# Substitutions in a nanobody directed at ribosomal protein S30

The target was the bacterial 30S ribosomal protein S30. The binding site lay across the face and edge of its β-sheet and extended to a connecting loop and an adjacent helix.

Target sequence: MELQIEARNLELRQSWKDRIEQEKEKLLRHHPGLVHHLRATVEGTKQYKEGGYELLVVASVPNDTVVVKKRGEKVTTLIVEAFDTLGLQLKEMQRKKRQTFKTQDTERFNALDEATEAGAPE

Starting nanobody (VHH) sequence: EVQLLESGGGEVQPGGSLRLSCAASGFTVSSSVMSWYRQAPGKQREWVSTIDYDGGTMYAESVKGRFTISRDNAKNTLYLQMSSLRAEDTAVYYCAAADDDDLSRGNLDYWGQGTLVTVKP

Predicted starting complex, target first:
């Protein structure tokens, strides 16, 4: 699993990186092997007419991308809130997977030809 | 109703380039998080690239530096510019979009049917 941390329109502070790493480690303990890539972007919001900051966290999993956006004045608060939200979404996805194999239904709706395009599906 | 239609796939030689397009209807690309995924025969579908509604771009390590995701808001179209193509890039490529009703969080609820990219050895 790869973690990428970026800042836009501001300098990325080490305390932000450290907190994102801590929250990532907590997330991975609860969801081992699920997340392929995790990207956190901190942006100063004055270009968007919002006071403070925006944090975007994007988690890439095998059949979905989970996106969490938080806005506020304290980046460390946004990090905690975003990772809590992401964790809840991943937990919900894993429950649905165990119960229904949810990805099969989603793929049938959105990509009816996917099985034929994927070659010799099993 | 949301629809995503990929195009631009085809056959290329190693080192070649292609641009994939994903025409969207039923939502606005500039207000959604959109992704490209790909699936090679016999493999699990894998993430390629994502663009957020603020223009932030994300790439899988295997394509970083070679692929560029972008969008044209006037044409309501997502693009994937692929360069330095390798045999391992051969796959069906899918565009996907998060539901724009949940701007604070979202999943990819909408997927296209895919376009085939073949890199001849």
């Amino acid at each position: 699993m790869e973690l990428q941390i970026e800042a836009r329109n501001l300098e990325l502070r080490q305390s932000w990186k450290d907190r994102i790493e801590q929250e990532k480690e907590k997330l991975l303990r609860h969801h081992p092997g699920l997340v392929h890539h995790l990207r956190a972007t901190v942006e100063g919001t004055k270009q968007y007419k919002e006071g403070g900051y925006e944090l975007l966290v994007v988690a890439s999993v095998p059949n979905d991308t989970v996106v969490v956006k938080k806005r506020g004045e304290k980046v460390t608060t946004l990090i905690v809130e975003a990772f809590d939200t992401l964790g809840l979404q991943l937990k919900e996805m894993q429950r649905k997977k165990r119960q229904t194999f949810k990805t099969q239904d989603t793929e049938r709706f959105n990509a009816l030809d996917e099985a034929t395009e994927a070659g010799a599906p099993e | 109703e949301v629809q995503l239609l990929e195009s631009g796939g085809g056959e290329v030689q190693p080192g070649g380039s292609l641009r994939l397009s994903c025409a969207a209807s039923g939502f606005t690309v500039s207000s959604s998080v959109m992704s490209w995924y790909r699936q090679a025969p016999g493999k699990q579908r894998e993430w390629v690239s994502t663009i957020d509604y603020d223009g932030g771009t994300m790439y899988a390590e295997s394509v970083k530096g070679r692929f560029t995701i972008s969008r044209d808001n006037a044409k309501n179209t997502l693009y994937l510019q692929m360069s330095s193509l390798r045999a391992e890039d051969t796959a069906v490529y899918y565009c996907a979009a998060a539901d724009d009703d949940d701007l604070s969080r979202g999943n990819l609820d909408y997927w296209g049917q895919g376009t085939l990219v073949t890199v001849k050895p």

All structures were predicted, and all changes in binding were computed from those modelled interfaces rather than measured. Numbering is sequential along each chain and follows no antibody scheme.

In the starting model, binder Ser35 and Tyr37 hydrogen-bonded to target Thr65, while binder Trp47 and Met58 lay against the sheet. The third complementarity-determining region (CDR3) paired with the backbone of target Val67 through binder Gly106. All substitutions were in the binder, and each design was made from and compared with the baseline, the best sequence up to that point.

## CDR3 and its neighbors along the sheet edge

The first design combined Asp100Val and Arg105Ala. Asp100 had made no consistent contact, whereas Arg105 had rested against Thr85 and Gln89 of the target helix. Predicted binding was much stronger, and this design became the baseline. Val100 packed against target Val67, Ala105 still met target Gln89, and binder Leu103 reached target Arg71. Placing a nonpolar side chain beside a valine plausibly helped, as might removing a positive charge near a basic strand, but the two effects were not separated.

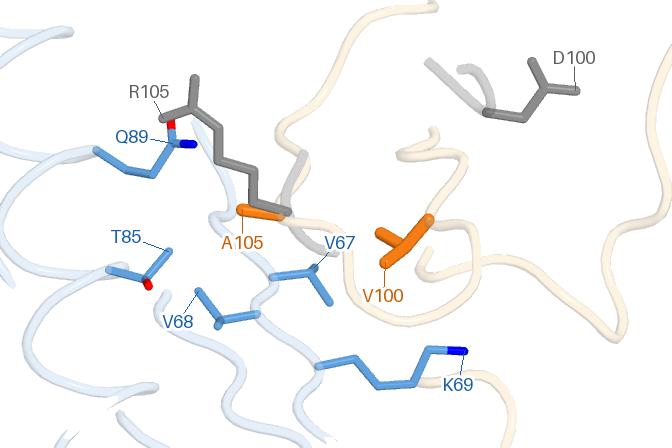
Asp100Val and Arg105Ala near target Val67, Thr85 and Gln89, with old side chains in gray, new ones in orange and target residues in blue. The close-ups each come from a single predicted structure, whose polar contacts are dashed; the text goes by what most predictions agree on, which may be fewer bonds.

Leu103Gly and Leu108Tyr replaced two CDR3 leucines. Leu103 had lain against target Lys70 and Arg71; Leu108 had contacted target Asp64 and Thr65, with a hydrogen bond from its backbone to the aspartate. The design came out far behind in the prediction. Gly103 formed hydrogen bonds with target Lys69 and Lys70, and Tyr108 with target Thr65, but position 108 lost its hold on target Asp64, and binder Ser35 lost its bond to target Thr65. The larger ring probably disturbed this polar network.

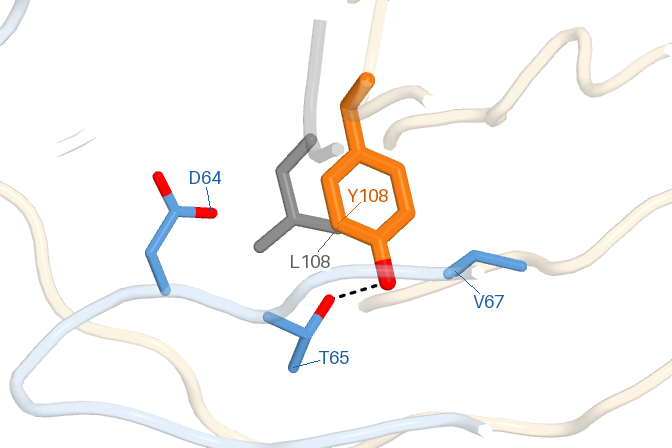
Leu108Tyr beside target Asp64, Thr65 and Val67.

Tyr53Phe was paired with Gly106Leu. Tyr53, in CDR2, had packed against target Leu56 and Lys69 and hydrogen-bonded to the lysine, while Gly106 had supplied the backbone pairing with target Val67. The pair was predicted to impair binding severely. Phe53 kept the packing without the hydrogen bond. Leu106 retained its pairing, but binder Ser104 lost a backbone bond to target Lys69. Either the missing hydroxyl or added bulk along the strand could have been responsible.

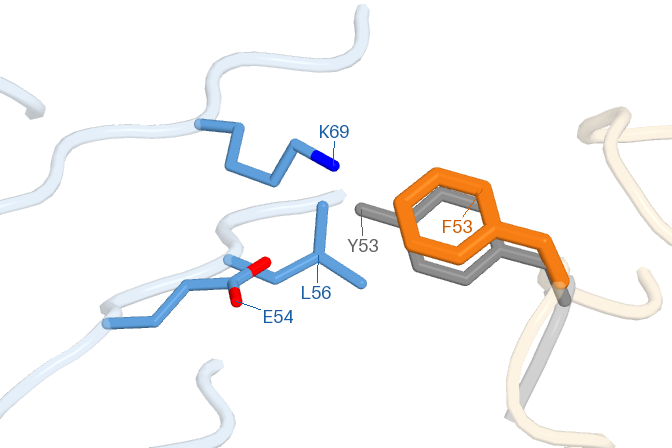
Tyr53Phe with target Glu54, Leu56 and Lys69.

Thr50Leu and Ala105Met enlarged a CDR2 residue that had grazed target Val58 and Thr65 and a CDR3 residue that had touched target Gln89. This design greatly underperformed in silico. It could not be placed reliably on the target, so no contacts were available to explain the result.

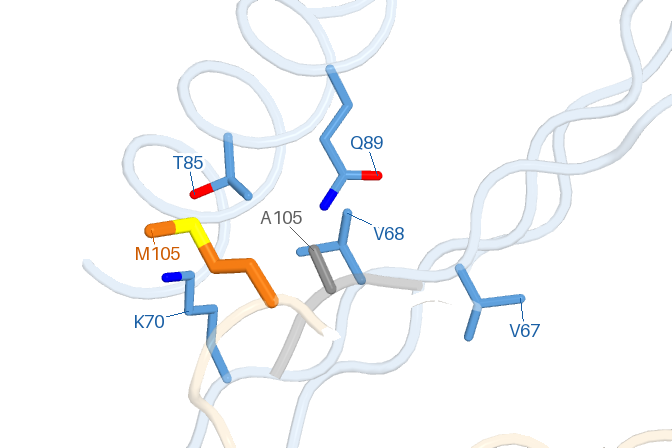
Ala105Met near target Val68, Lys70, Thr85 and Gln89.

Asp52Ala and Leu108Trp were introduced together. Asp52 had formed a salt bridge with target Arg39 and contacted target Leu56, and Leu108 had sat against target Asp64 and Thr65. The combination was predicted to be strongly deleterious. The nanobody shifted, leaving Ala52 with little contact and Trp108 against target Thr65 and Val67. Binder Ser35 and Tyr37 lost their respective bonds to target Thr65 and Val61, as they had with Tyr108, suggesting that an aromatic ring fitted poorly in place of the leucine.

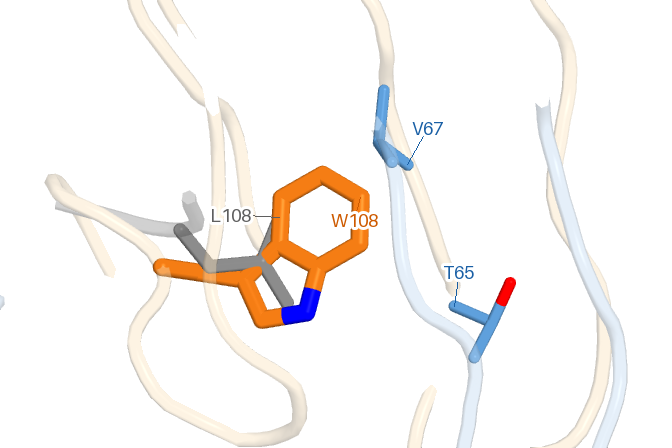
Leu108Trp near target Thr65 and Val67, with the old binder superimposed on the new pose.

Ala98Val and Asp102Thr both fell in CDR3, where Ala98 had lightly touched target Val67 and Asp102 had formed salt bridges with target Lys69 and Arg71. The pair was predicted to be roughly neutral and was not carried forward. Val98 packed against target Val67, and binder Asn107 and Leu108 gained contacts along the same strand, but Thr102 lost both salt bridges. Better packing may have offset the lost charge pairing.

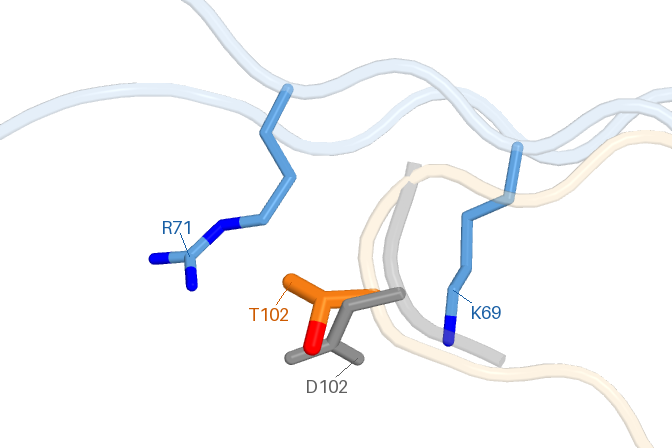
Asp102Thr beside target Lys69 and Arg71.

## CDR1, CDR2 and the sheet face

Thr50Ile was combined with Leu108Tyr. Thr50 had been in marginal contact with target Val58 and Thr65, near the place where Leu108 met target Asp64 and Thr65. Predicted binding was weaker. Ile50 packed more fully against both neighbors, but the nanobody moved, Tyr108 scarcely reached the target, and binder Ser35 again lost its hydrogen bond. Any benefit from isoleucine seemed insufficient to compensate for replacing the leucine.

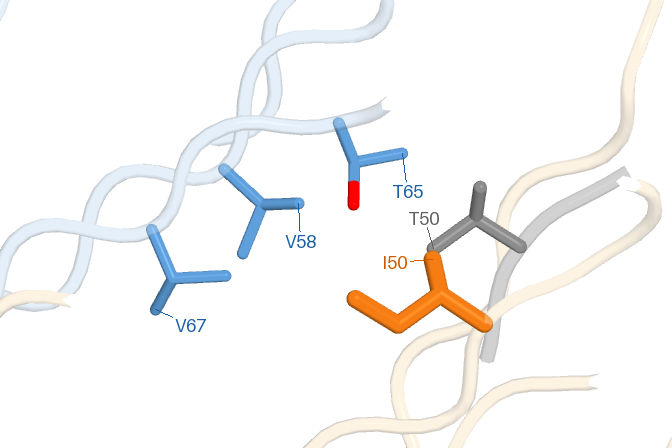
Thr50Ile with target Val58, Thr65 and Val67.

Val33His and Gly56Trp altered CDR1 and CDR2, respectively. Val33 had rested on target Val67, and Gly56 had only brushed target Arg8 and Arg39. The prediction put this design far behind the baseline. No dependable arrangement of the complex emerged, so crowding by the two larger side chains remained a conjecture.

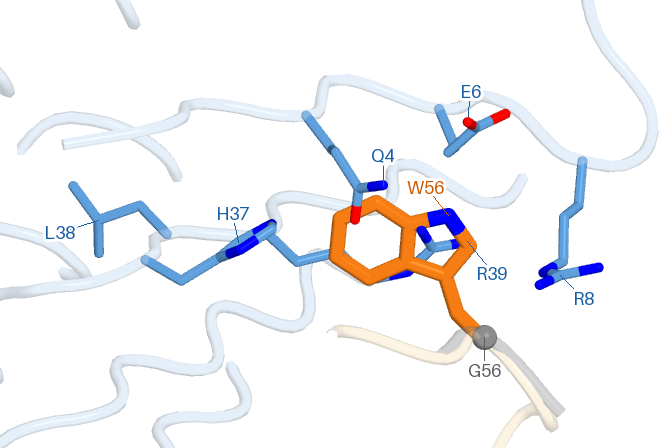
Gly56Trp near target Arg8, His37 and Arg39, with the variant overlaid on the baseline pose.

Val33Thr and Tyr53Phe added one hydroxyl and removed another. Val33 had made a nonpolar contact with target Val67, while Tyr53 had touched target Leu56 and hydrogen-bonded to target Lys69. Predicted binding was much weaker, and the binding geometry was uncertain. Both designs containing Phe53 had fared poorly, consistent with a role for the tyrosine hydroxyl, although neither isolated it.

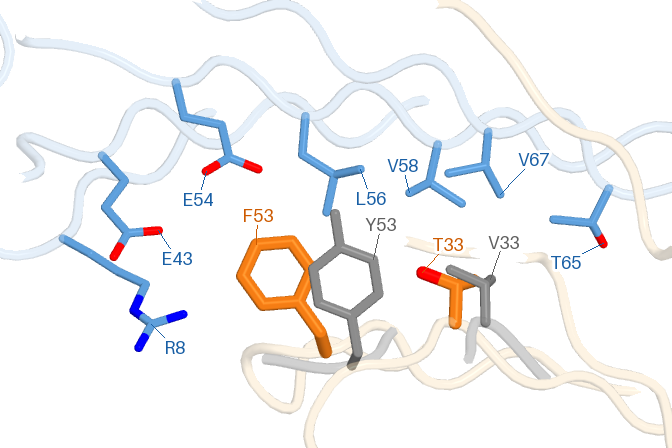
Val33Thr and Tyr53Phe near target Glu54, Leu56, Val58 and Val67.

Asp52Ala was next paired with Gly106Ser. Asp52 had engaged target Arg39 and Leu56, and Gly106 the backbone of target Val67. The design outperformed the baseline in silico and replaced it. Ala52 lightly touched target Leu56 and Val58, and Ser106 preserved the backbone pairing, although binder Leu103 and Ser104 lost contacts. Binder Asp54 took over the salt bridge to target Arg39, hydrogen-bonded to target Thr41 and no longer sat close to the like charge of target Glu43. One well-placed carboxylate may have suited this partly nonpolar surface better than two, though the serine could also have contributed.

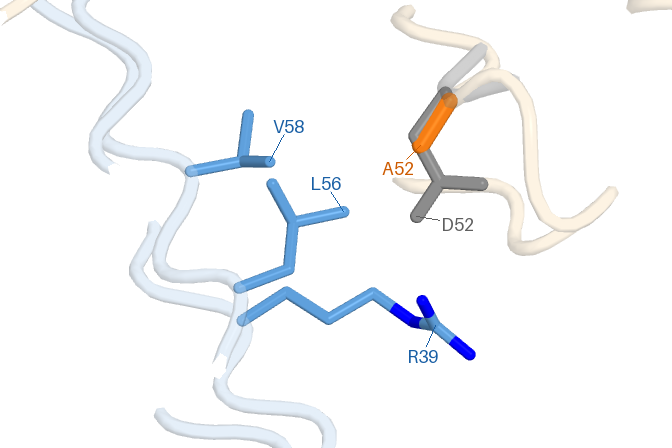
Asp52Ala beside target Arg39, Leu56 and Val58.

## The target loop and adjacent helix

Thr50Ser shortened a side chain that had skimmed target Val58, Ser60 and Thr65, while Leu108Trp enlarged one that had contacted target Asp64 and Thr65. Together they were predicted to be highly deleterious. The model gave no trustworthy placement, but the outcome agreed with those of the earlier designs bearing a ring at binder position 108.

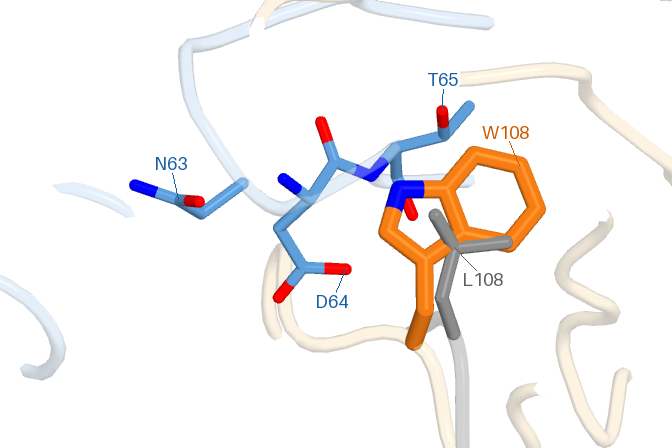
Leu108Trp near target Asn63, Asp64 and Thr65, with the variant overlaid on the baseline pose.

Another design joined Asp102Ala to Leu108Trp. The aspartate had paired with target Lys69 and Arg71, and the leucine had lain against target Asp64 and Thr65. It came out far behind in the prediction, without a well-defined complex. Changing contacts at both ends of the target strand may have left CDR3 poorly anchored.

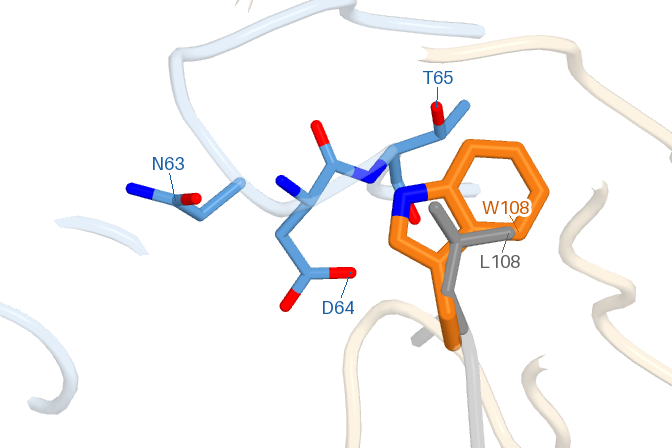
Leu108Trp and target Asn63, Asp64 and Thr65, with this variant placed in the baseline pose.

Ala98Lys and Ser106Thr changed two neighbors of target Val67, which Ala98 had grazed and Ser106 had bonded through its backbone. They were predicted to impair binding greatly. Lys98 packed against that valine, but Thr106 lost the backbone bond and only brushed target Gln89, and binder Val100 lost contact with target Lys69. A branched side chain at binder position 106 may have hindered strand pairing, and a charge beside a nonpolar patch may have added to the cost.

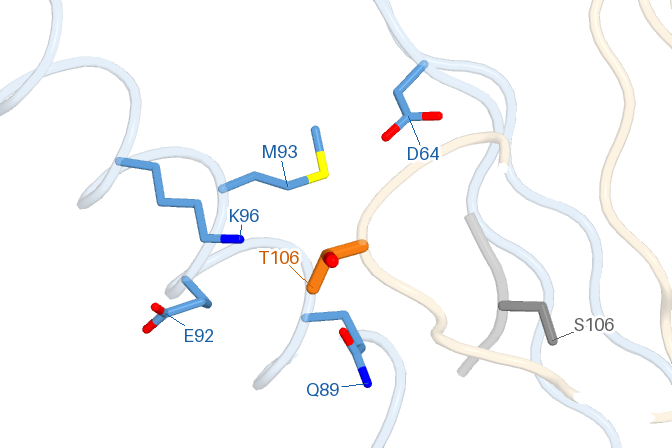
Ser106Thr near target Asp64, Gln89 and Met93, with the old binder superimposed on the new pose.

Leu103Gly was combined with Asn107His. In this baseline Leu103 had no persistent contact, while Asn107 hydrogen-bonded to target Asp64 and Gln89. The substitutions were predicted to improve binding, and both entered the baseline. His107 kept both bonds and added packing against target Val66 and Gln89, and the Gly103 backbone bonded to target Lys69 and Lys70. The ring probably filled space between strand and helix, while glycine may have let CDR3 approach the strand more closely. This result also pointed to Tyr108 as the likelier liability in the earlier Gly103 design.

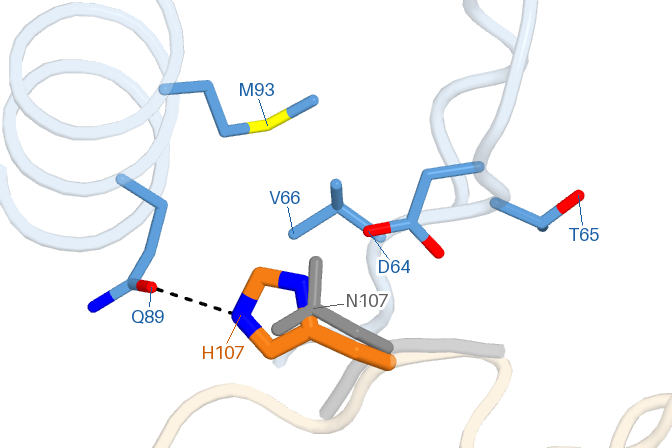
Asn107His among target Asp64, Val66, Gln89 and Met93.

## Across the sheet face and edge

Met58Tyr and Leu108Lys replaced two nonpolar residues. Met58 had lain across target His37, Arg39 and Val58, and Leu108 against target Asp64 and Thr65. The design underperformed by a wide margin in silico. Its orientation on the target was unresolved, leaving no evidence that the lysine could pair with target Asp64 and no way to apportion the loss.

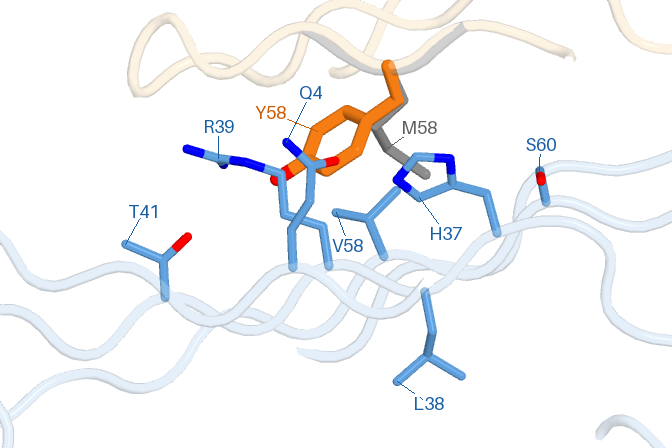
Met58Tyr near target His37, Arg39 and Val58, with the variant overlaid on the baseline pose.

Thr57His accompanied Val100Gln. Thr57 had just reached target Gln4, whereas Val100 had packed against target Val67 and Lys69. The pair was predicted to be deleterious. His57 made only glancing contacts, Gln100 had no stable partner, and binder Gly103 lost its bond to target Lys70. Like the original aspartate, glutamine appeared too polar for the surface that valine had covered.

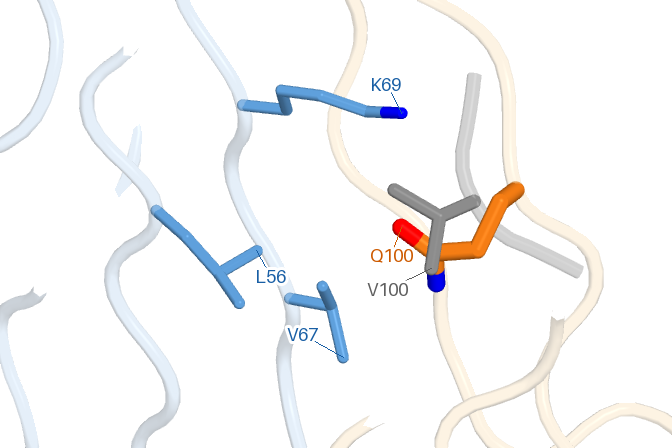
Val100Gln with target Leu56, Val67 and Lys69.

Ala52Trp and Asp54Trp placed two large rings in CDR2. Ala52 had lightly touched target Arg39 and Leu56; Asp54 had contacted target Arg8, with a salt bridge to target Arg39 and a hydrogen bond to target Thr41. Predicted binding was far weaker. Both tryptophans packed against the sheet, but the aspartate's polar bonds disappeared and binder Met58 lost contact with target Val58. Broader packing apparently could not replace these specific interactions.

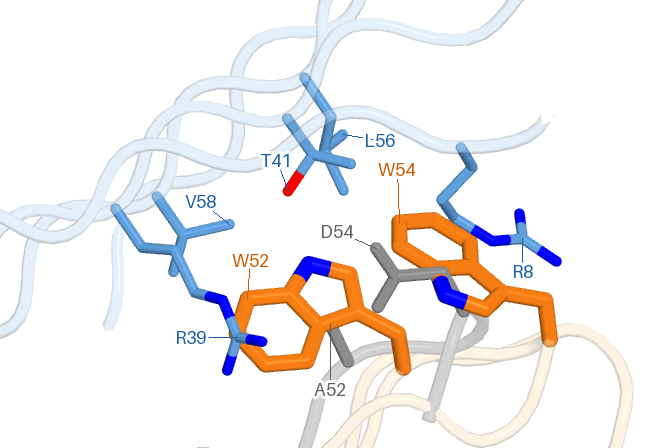
Ala52Trp and Asp54Trp with target Arg8, Arg39, Thr41, Leu56 and Val58.

Val100Thr and Leu108Thr introduced hydroxyls where valine had met target Val67 and Lys69 and leucine had met target Asp64 and Thr65. This design came out behind in the prediction. Thr100 retained only faint contact, while Thr108 kept the backbone bond and added hydrogen bonds to target Asp64 and Thr65. The new bonds seemingly did not make up for reduced nonpolar packing at the two positions.

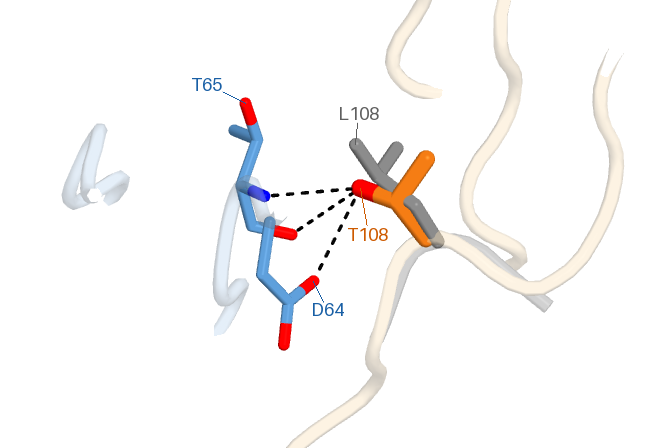
Leu108Thr beside target Asp64 and Thr65.

## The interface as a whole

The best design carried Asp52Ala, Asp100Val, Leu103Gly, Arg105Ala, Gly106Ser and Asn107His. Its predicted binding was much stronger than that of the starting nanobody, and its interface was modelled with confidence.

Final sequence: EVQLLESGGGEVQPGGSLRLSCAASGFTVSSSVMSWYRQAPGKQREWVSTIAYDGGTMYAESVKGRFTISRDNAKNTLYLQMSSLRAEDTAVYYCAAADVDDGSASHLDYWGQGTLVTVKP

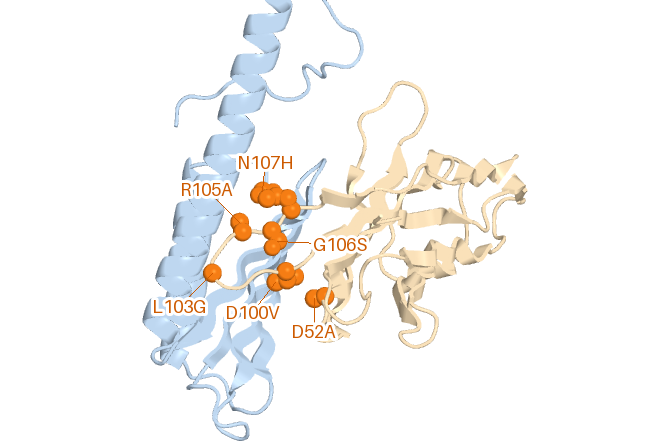
The final complex, with the target in pale blue, the binder in pale orange and side chains differing from the start as orange spheres.

The predictions favored a CDR3 that followed the target strand from Asp64 to Arg71, making backbone hydrogen bonds through binder Gly103, Ser106 and Leu108. Compact nonpolar side chains at binder positions 33 and 100 covered target Val67, and binder Asp102 complemented target Lys69 and Arg71, although its replacement was tolerated alongside Ala98Val. Toward the helix, the preferred binder residues were a small alanine at 105 and a histidine, able both to pack and to hydrogen-bond, at 107. Near the target loop, every design that replaced binder Leu108 fell behind, and the hydrogen bonds of binder Ser35 and Tyr37 appeared worth preserving.

On the sheet face, the predictions favored a binder with a small residue at 52, a tyrosine at 53, a carboxylate at 54 facing target Arg39, and packing from Trp47 and Met58. They disfavored designs with aromatic or polar replacements at binder position 108, polar residues at 33 or 100, branched side chains at 106, or additional large rings in CDR2. Because substitutions were made in pairs, these preferences were inferences, but added contact generally brought no predicted benefit when it displaced the existing anchors.